# Mutating an antibody Fv against an archaeal YhbY family protein

An arginine on a loop is the most distinctive residue of this site on the target, an archaeal YhbY family RNA-binding protein. A short hydrophobic strand leads into the loop, and a helix follows it.

Target sequence: MVDKTTRKEIITSLGPETPSVIIGRNGLTQAVVDEIASQLKKKGAIKISLHPSIEHRDSFVETLCKSTDAELVDLRGRKAILYRKR

Starting antibody Fv: VH: QVQLQQSGPGLVKPSQTLSLTCGISGDSISISSTTWNWLRQSPSRGLEWLGRTRYNNKWLNDYAVSMKSRITINPDTSRNQFSLQLNSVTPEDTAVYYCARATIPSGGFLDYVIAVWGRGTLVTVSS VL: QSVLTQPPSASGTPGQRVTISCSGSSSNIEREGVNWYQQVPGKPPKLLIYYNNRRPSGVSDRFSGSKSGTSASLAISGLQSEDEADYYCEAWDSSLSGWVFGGGTKLTVL

Predicted structure:
């Protein structure tokens, strides 16, 4: 569970940034999950955009976080910030 | 390095079936992060995507809407190749046909991008 | 008629910057990323830019891309004679359920 200070720092850093990770129209394939997990391991936090065809964004992001052992820091519109300690 | 080797006849008569094969070296056809595509290019129509086959616990196919009624793409895992069959051809099907590999790039765009193309095979449909 | 519209030709002299436009619609470029391909005569297309402005490994930083609304643009800076080729834009189209291409732009280096 990410603490409030770390959460604020991540949002301040990545909030204004263009997403570096783009999830396409094919959604969560195992290859997508593996790549996101790899980037989280390297960077700790990433900003993701979701393709317009992805419905039920809260549920989608919840599944993504579970699959990558990540925490949701922020979800606004079609952009999410994920964090994984390490 | 993944390389694609195309083979098949260069001349097909109208109403017959066009058949092409694409061999894969340097990777397995069964890699789940990859799709195996057929495209074609002609002066009158330009570049056209025809369809693909892909493996995700089972073999799945996606075909361009305009082609669905005439096209079949089949994997052959034992020979590490995939084929194109296009039925009932007309002279409008004359084109250079390409097989192509699409993968998820490592730079943060997490969907398929066509990055490896075969050399192309000119198929002429003529009496 | 190609689904995406490109000028049929473009030209420049060595060292100049050239742009090639690609016009689409709400069913493709507006919603989807745009890819660019370079095709030298007699060879298959080669991926040059993916998802609007990203370069695959091995592609010179002289090539850049951008997208706004339903339009995209490829820019080539420091033009060289080896850049003489055909250039195609490509995007997924939700109405046609497939990748669609521009008609191509023949770039001549004078």
């Amino acid at each position: 569970m990410v603490d409030k200070t770390t959460r604020k720092e991540i949002i301040t850093s990545l909030g204004p940034e263009t997403p570096s990770v783009i999830i396409g129209r094919n959604g969560l394939t195992q290859a997508v999950v593996d790549e996101i997990a790899s980037q989280l391991k390297k960077k700790g936090a990433i900003k993701i955009s979701l393709h317009p065809s992805i419905e039920h964004r809260d549920s989608f992001v919840e599944t993504l976080c579970k699959s990558t052992d990540a925490e949701l820091v922020d979800l606004r519109g079609r952009k999410a910030i994920l964090y994984r300690k390490r | 390095q993944v390389q694609l080797q195309q083979s098949g006849p260069g001349l097909v008569k109208p109403s017959q079936t066009l058949s092409l094969t694409c061999g894969i070296s340097g990777d397995s056809i069964s890699i789940s992060s990859t799709t195996w595509n057929w495209l074609r290019q002609s002066p009158s129509r330009g570049l056209e995507w025809l369809g693909r086959t892909r493996y995700n616990n089972k073999w799945l196919n996606d075909y361009a809407v305009s082609m669905k009624s005439r096209i079949t793409i089949n994997p052959d895992t034992s020979r590490n190749q995939f084929s194109l069959q296009l039925n009932s051809v007309t002279p409008e099907d004359t084109a250079v046909y390409y097989c192509a590999r699409a993968t998820i790039p490592s730079g943060g765009f997490l969907d398929y991008v066509i990055a490896v193309w075969g050399r192309g095979t000119l198929v002429t449909v003529s009496s | 008629q190609s689904v995406l519209t490109q000028p049929p030709s473009a030209s420049g002299t060595p060292g100049q910057r050239v742009t090639i436009s690609c016009s689409g619609s709400s069913s493709n470029i507006e919603r989807e990323g745009v890819n660019w391909y370079q095709q030298v005569p007699g060879k298959p297309p080669k991926l040059l830019i993916y998802y609007n402005n990203r370069r695959p490994s091995g592609v010179s930083d002289r090539f850049s891309g951008s997208k706004s609304g339903t339009s995209a643009s490829l820019a080539i800076s420091g033009l060289q004679s080896e850049d003489e080729a055909d250039y195609y834009c490509e995007a997924w189209d939700s109405s046609l359920s497939g990748w669609v291409f521009g008609g191509g732009t023949k770039l001549t280096v004078l």

All structures and binding outcomes here come from computation, and none has been measured. Binder residues are labelled VH or VL, and numbering runs sequentially along each chain. The baseline is the best design so far.

1. Is VH aspartate 111 to serine predicted to help or hurt? Result: It hurts badly, and the baseline stays. In CDR-H3, VH Asp111 forms a salt bridge with target Arg25 and hydrogen-bonds to the loop's backbone and to target Asn26. The variant cannot be placed reliably on the target. Serine probably lacks the charge and reach to hold this loop.

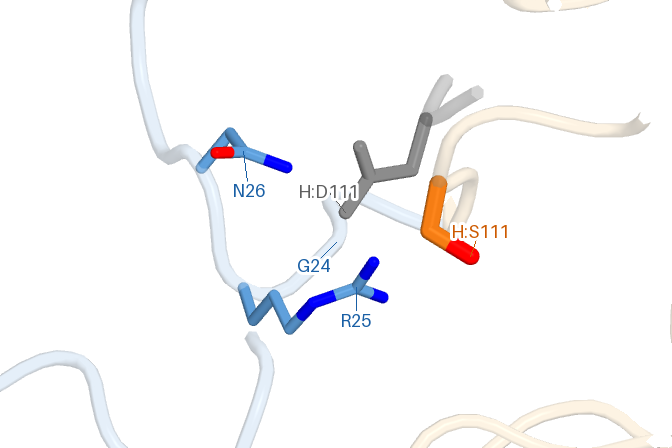
VH aspartate 111 to serine is overlaid on the earlier pose by target Gly24, Arg25 and Asn26, with the old side chain gray, the new one orange and the target's residues blue. Each close-up shows one of several predicted models, with close polar atoms joined by dashes; a bond that most other predictions lack is treated as absent in the text.

2. Would VH glycine 107 to lysine be expected to raise or lower binding relative to the baseline? Result: Lower it sharply, most likely, so it is dropped. VH Gly107 only grazes target Ser20, and the variant has no dependable pose. That faint contact explains little, though a long, charged side chain may fit poorly here.

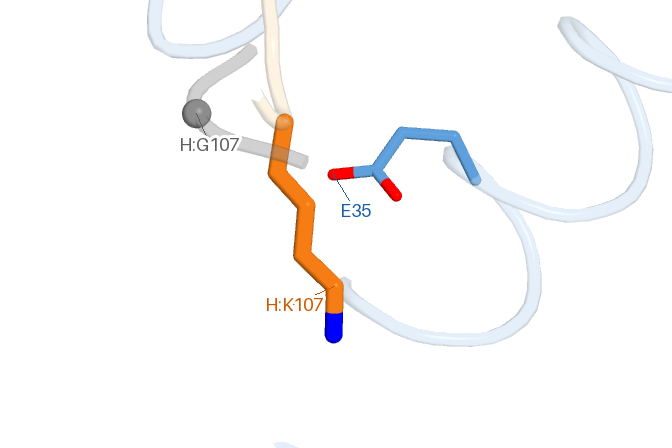
VH glycine 107 to lysine is shown with target Glu35.

3. Where does a variant with VH arginine 52 to serine and VH glycine 108 to leucine stand in predicted binding? Result: Far behind the baseline, which stays. VH Arg52 sits near the like charge of target Arg25, while VH Gly108 makes a backbone hydrogen bond with target Ile22. The variant's placement is uncertain. Leucine may crowd the backbone pairing, but the two effects cannot be separated.

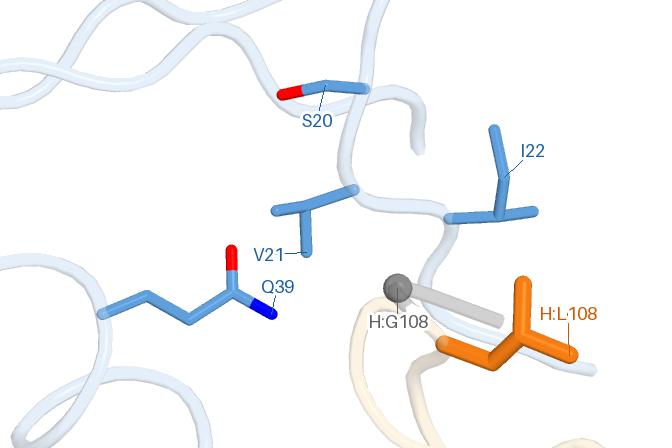
VH glycine 108 to leucine is overlaid on the earlier pose by target Ser20, Val21, Ile22 and Gln39.

4. Should VH phenylalanine 109 to tyrosine be considered a gain-of-binding mutation? Result: Yes, it gains predicted binding and joins the baseline. Both rings rest against target Ile22, and VH Asp111 loses its hydrogen bond to the backbone of target Asn26. Tyrosine preserves the aromatic surface and adds a hydroxyl, but the contacts do not explain the gain.

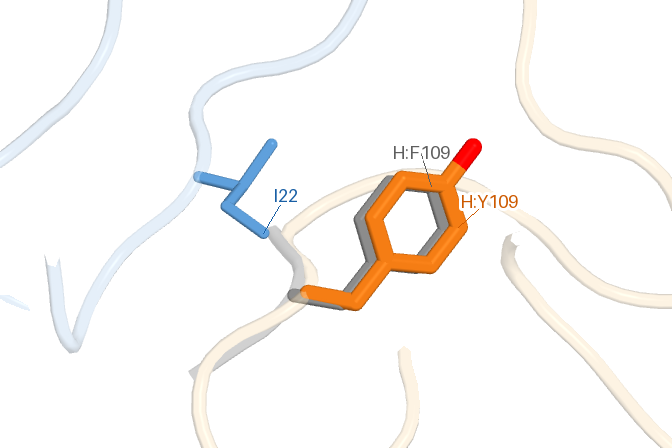
VH phenylalanine 109 to tyrosine is shown with target Ile22.

5. Should I expect VH asparagine 56 to leucine with VH valine 113 to leucine to leave binding intact, or change it? Result: Expect a change for the worse, so neither is kept. Neither position touches the target steadily, before or after. VH Asp111 stops packing against target Asn26, which suggests an indirect effect of one or both mutations.

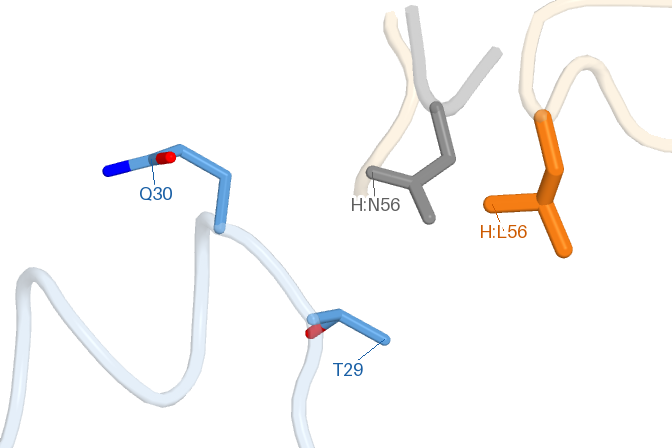
VH asparagine 56 to leucine is shown with target Thr29 and Gln30.

6. Does VH leucine 110 to arginine help or hurt modelled binding? Result: It hurts greatly, and leucine stays. VH Leu110 nestles between strand and helix against target Val21, Ile22, Val32, Glu35 and Ile36, and makes backbone hydrogen bonds with target Ile22 and Gly24. No convincing pose emerges with arginine, probably because burying a charge in this largely hydrophobic pocket is costly.

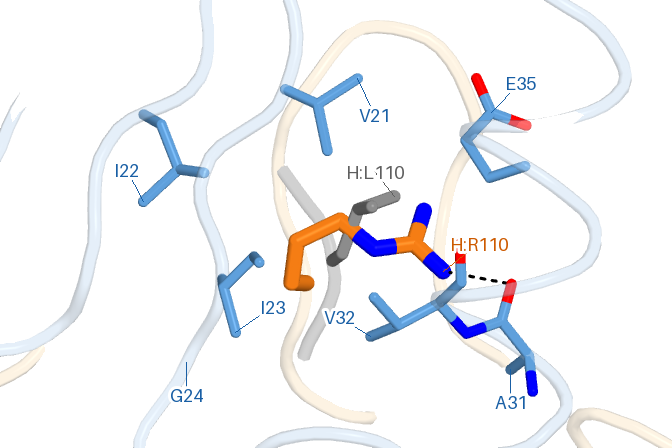
VH leucine 110 to arginine is shown with target residues including Val21, Ile22, Val32 and Glu35.

7. Would VH isoleucine 104 to phenylalanine with VH aspartate 111 to glutamate be expected to raise or lower binding? Result: Raise it greatly, most likely, and both enter the baseline. VH Phe104 packs against target Ala31 and Val32, which isoleucine only brushes. VH Glu111 keeps the salt bridge and hydrogen bonds, and packs against target Arg25 in place of Asn26. VH Asn56 also gains contact with target Thr29. The larger ring and longer acid may both reach the target better, but neither can be credited alone.

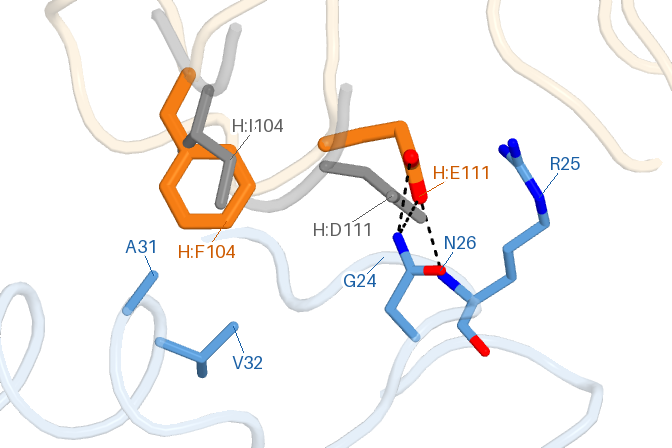
VH isoleucine 104 to phenylalanine and VH aspartate 111 to glutamate are shown with target Gly24, Arg25, Asn26, Ala31 and Val32.

8. Where does VL glutamate 32 to tyrosine stand in computed binding? Result: Far behind the baseline, so it is discarded. In CDR-L1, VL Glu32 hydrogen-bonds to target His51. Tyrosine instead lies against target His51 and Arg25, while VH Asn56 loses contact with target Thr29. The added packing seems a poor substitute for the acid's polar interaction.

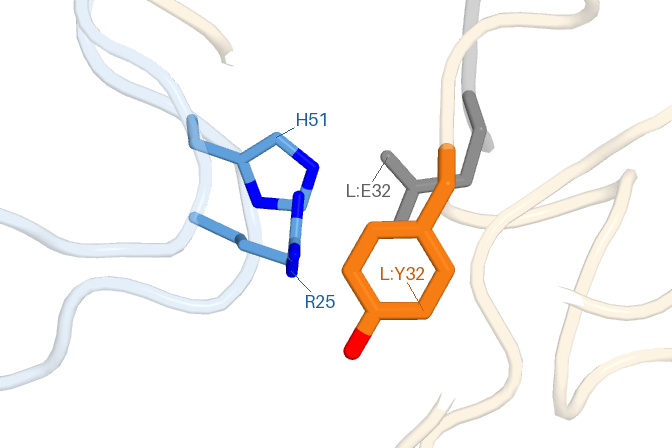
VL glutamate 32 to tyrosine is shown with target Arg25 and His51.

9. Should VL tryptophan 99 to tyrosine count as a gain-of-binding mutation? Result: No, predicted binding is about the same, and the baseline keeps tryptophan. Either ring at this CDR-L3 position only skims target Arg25, so the exchange probably has little to disturb.

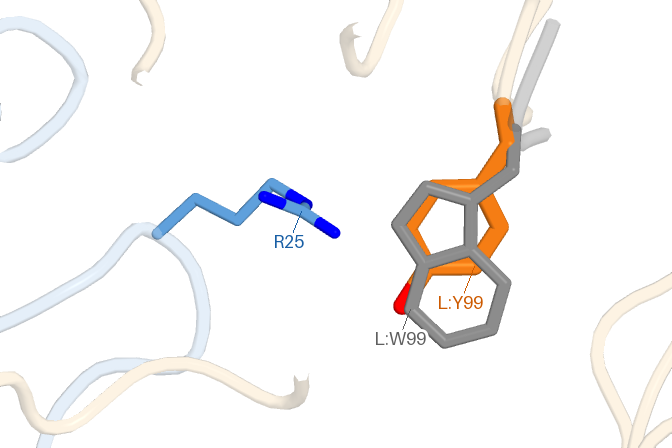
VL tryptophan 99 to tyrosine is shown with target Arg25.

10. Should I expect VL glutamate 32 to lysine to leave binding intact, or change it? Result: Expect a large change for the worse, so glutamate stays. Lysine replaces the acid that hydrogen-bonds to target His51, and the variant finds no reliable pose. As with tyrosine, losing the carboxylate may be the main cost, perhaps compounded here by repulsion from target Arg25.

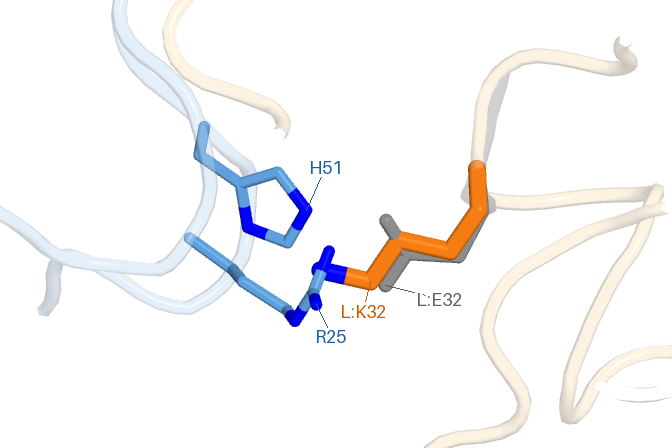
VL glutamate 32 to lysine is overlaid on the earlier pose by target Arg25 and His51.

11. Are VH phenylalanine 104 to tyrosine and VH tyrosine 112 to asparagine together predicted to help or hurt? Result: They hurt, and both are dropped. VH Tyr104 still meets target Ala31 but loses Val32, and VH Asn112 lacks tyrosine's faint contact with target Asn26. VH Asn56 also loses its packing against target Thr29, as does VH Leu110 against target Ile22 and Ile36. A hydroxyl may suit the nonpolar helix patch poorly, although either mutation could be responsible.

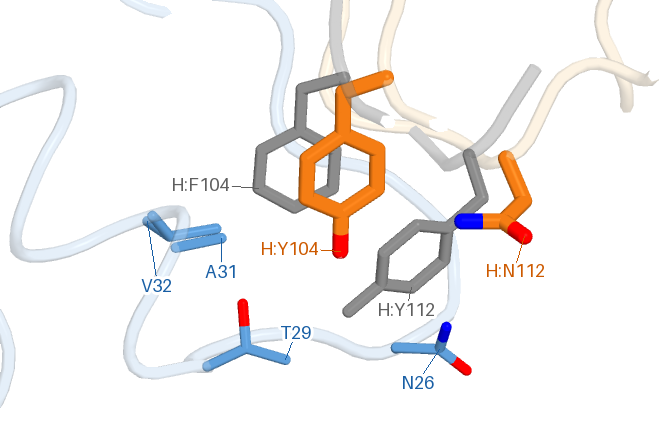
VH phenylalanine 104 to tyrosine and VH tyrosine 112 to asparagine are shown with target Asn26, Thr29, Ala31 and Val32.

12. Would VH tyrosine 112 to arginine with VL arginine 31 to lysine be expected to raise or lower binding? Result: Lower it steeply, most likely, so the baseline holds. VH Tyr112 has only marginal contact with target Asn26, as does VL Arg31 with target His51. The variant cannot be positioned with confidence, and such light contacts do not account for the loss.

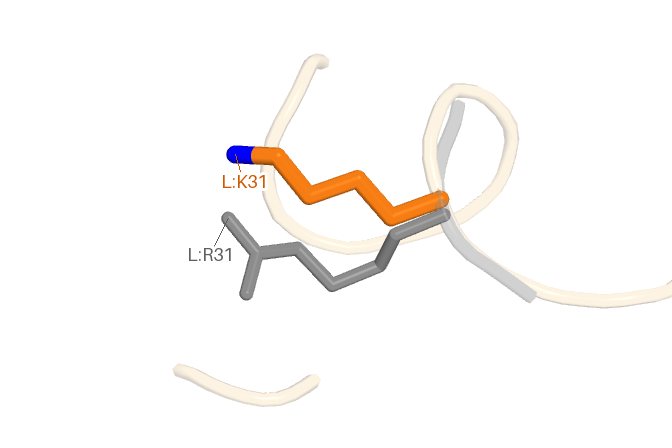
VL arginine 31 to lysine is overlaid on the earlier pose, with no target residue near enough to draw.

13. Where does VH leucine 110 to tyrosine stand in predicted binding? Result: Far behind the baseline, which keeps leucine. VH Leu110 touches target Val21, Ile22 and Ile23 on the strand and Val32, Glu35 and Ile36 on the helix. Tyrosine, like arginine, yields no trustworthy pose, suggesting that the pocket resists larger, more polar side chains.

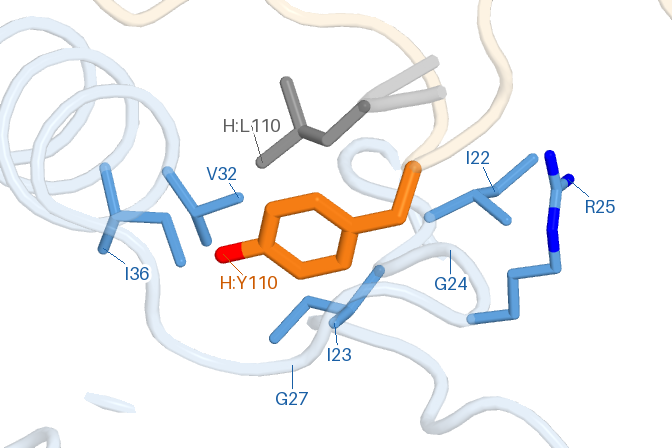
VH leucine 110 to tyrosine is overlaid on the earlier pose by target residues including Ile22, Ile23, Val32 and Ile36.

14. Should VH glycine 107 to serine be considered a gain-of-binding mutation? Result: Yes, it gains modelled binding and is carried forward. A glancing contact with target Ser20 gives way to a backbone hydrogen bond with target Gln39, although VH Leu110 loses its packing against target Ile22. Serine may be small enough to settle the loop where lysine cannot.

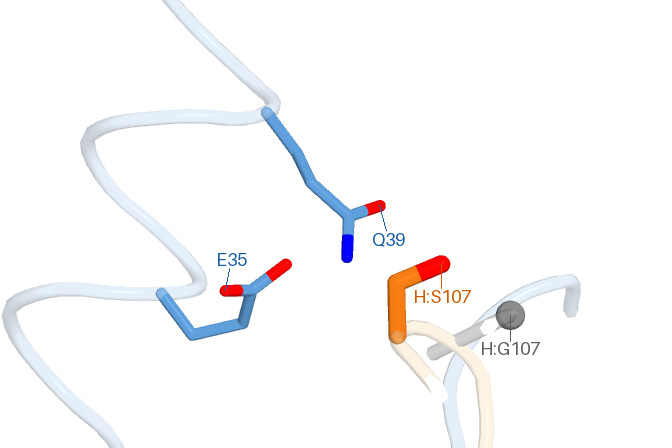
VH glycine 107 to serine is shown with target Glu35 and Gln39.

15. Should I expect VH arginine 52 to threonine with VH tyrosine 109 to phenylalanine to leave binding intact, or change it? Result: Expect it to become much worse, so neither is kept. VH Thr52 lacks arginine's slight contact with target Asn26, while VH Phe109 still rests against target Ile22. VH Leu110 gains contact with target Ile23, but VH Phe104 leaves target Val32. The hydrogen bonds from VH Ser107 to target Gln39 and from VH Glu111 to the backbone of target Arg25 also disappear. Undoing step 4 plausibly contributes, but its share is unknown.

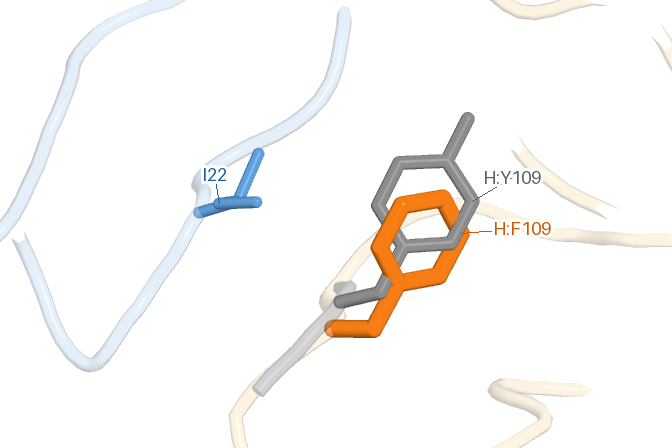
VH tyrosine 109 to phenylalanine is shown with target Ile22.

The best design overall combines four VH mutations: isoleucine 104 to phenylalanine, glycine 107 to serine, phenylalanine 109 to tyrosine and aspartate 111 to glutamate. Its interface is modelled with confidence, and it is predicted to bind far better than the starting design.

Final sequence: VH: QVQLQQSGPGLVKPSQTLSLTCGISGDSISISSTTWNWLRQSPSRGLEWLGRTRYNNKWLNDYAVSMKSRITINPDTSRNQFSLQLNSVTPEDTAVYYCARATFPSSGYLEYVIAVWGRGTLVTVSS VL: QSVLTQPPSASGTPGQRVTISCSGSSSNIEREGVNWYQQVPGKPPKLLIYYNNRRPSGVSDRFSGSKSGTSASLAISGLQSEDEADYYCEAWDSSLSGWVFGGGTKLTVL

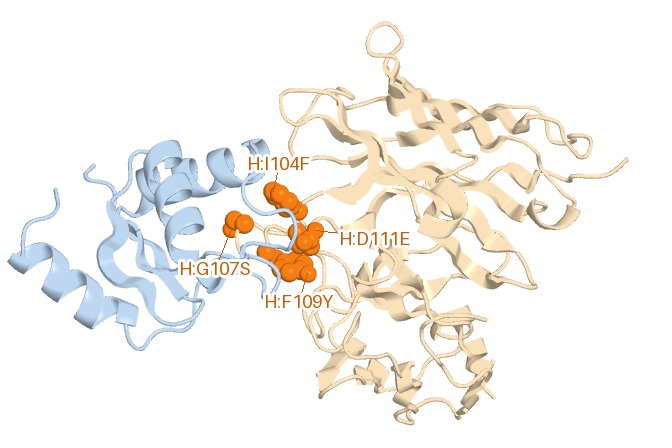
The whole final complex is shown with the target pale blue, the binder pale orange and the side chains that differ from the start as orange spheres.

The predictions favor a binder whose CDR-H3 pairs with the target's backbone at Ile22 and Gly24, through VH Gly108 and VH Leu110, and sets that leucine between strand and helix. Around this core they favor tyrosine at VH 109 against target Ile22, and a small serine at VH 107 near target Gln39. Phenylalanine at VH 104, on target Ala31 and Val32, is favored jointly with glutamate at VH 111.

The polar part of the site appears to want acids, with VL Glu32 at target His51 and VH Glu111 at target Arg25. In the final model, VH Glu111 holds that arginine by packing and a hydrogen bond to its backbone, without the earlier salt bridge.

The predictions disfavor removing either acid, putting a larger polar residue at VH 110, or placing lysine at VH 107. Replacing VH Arg52, VH Asn56, VH Gly108 or VH Tyr112 also calls for caution, though that evidence comes only from paired mutations.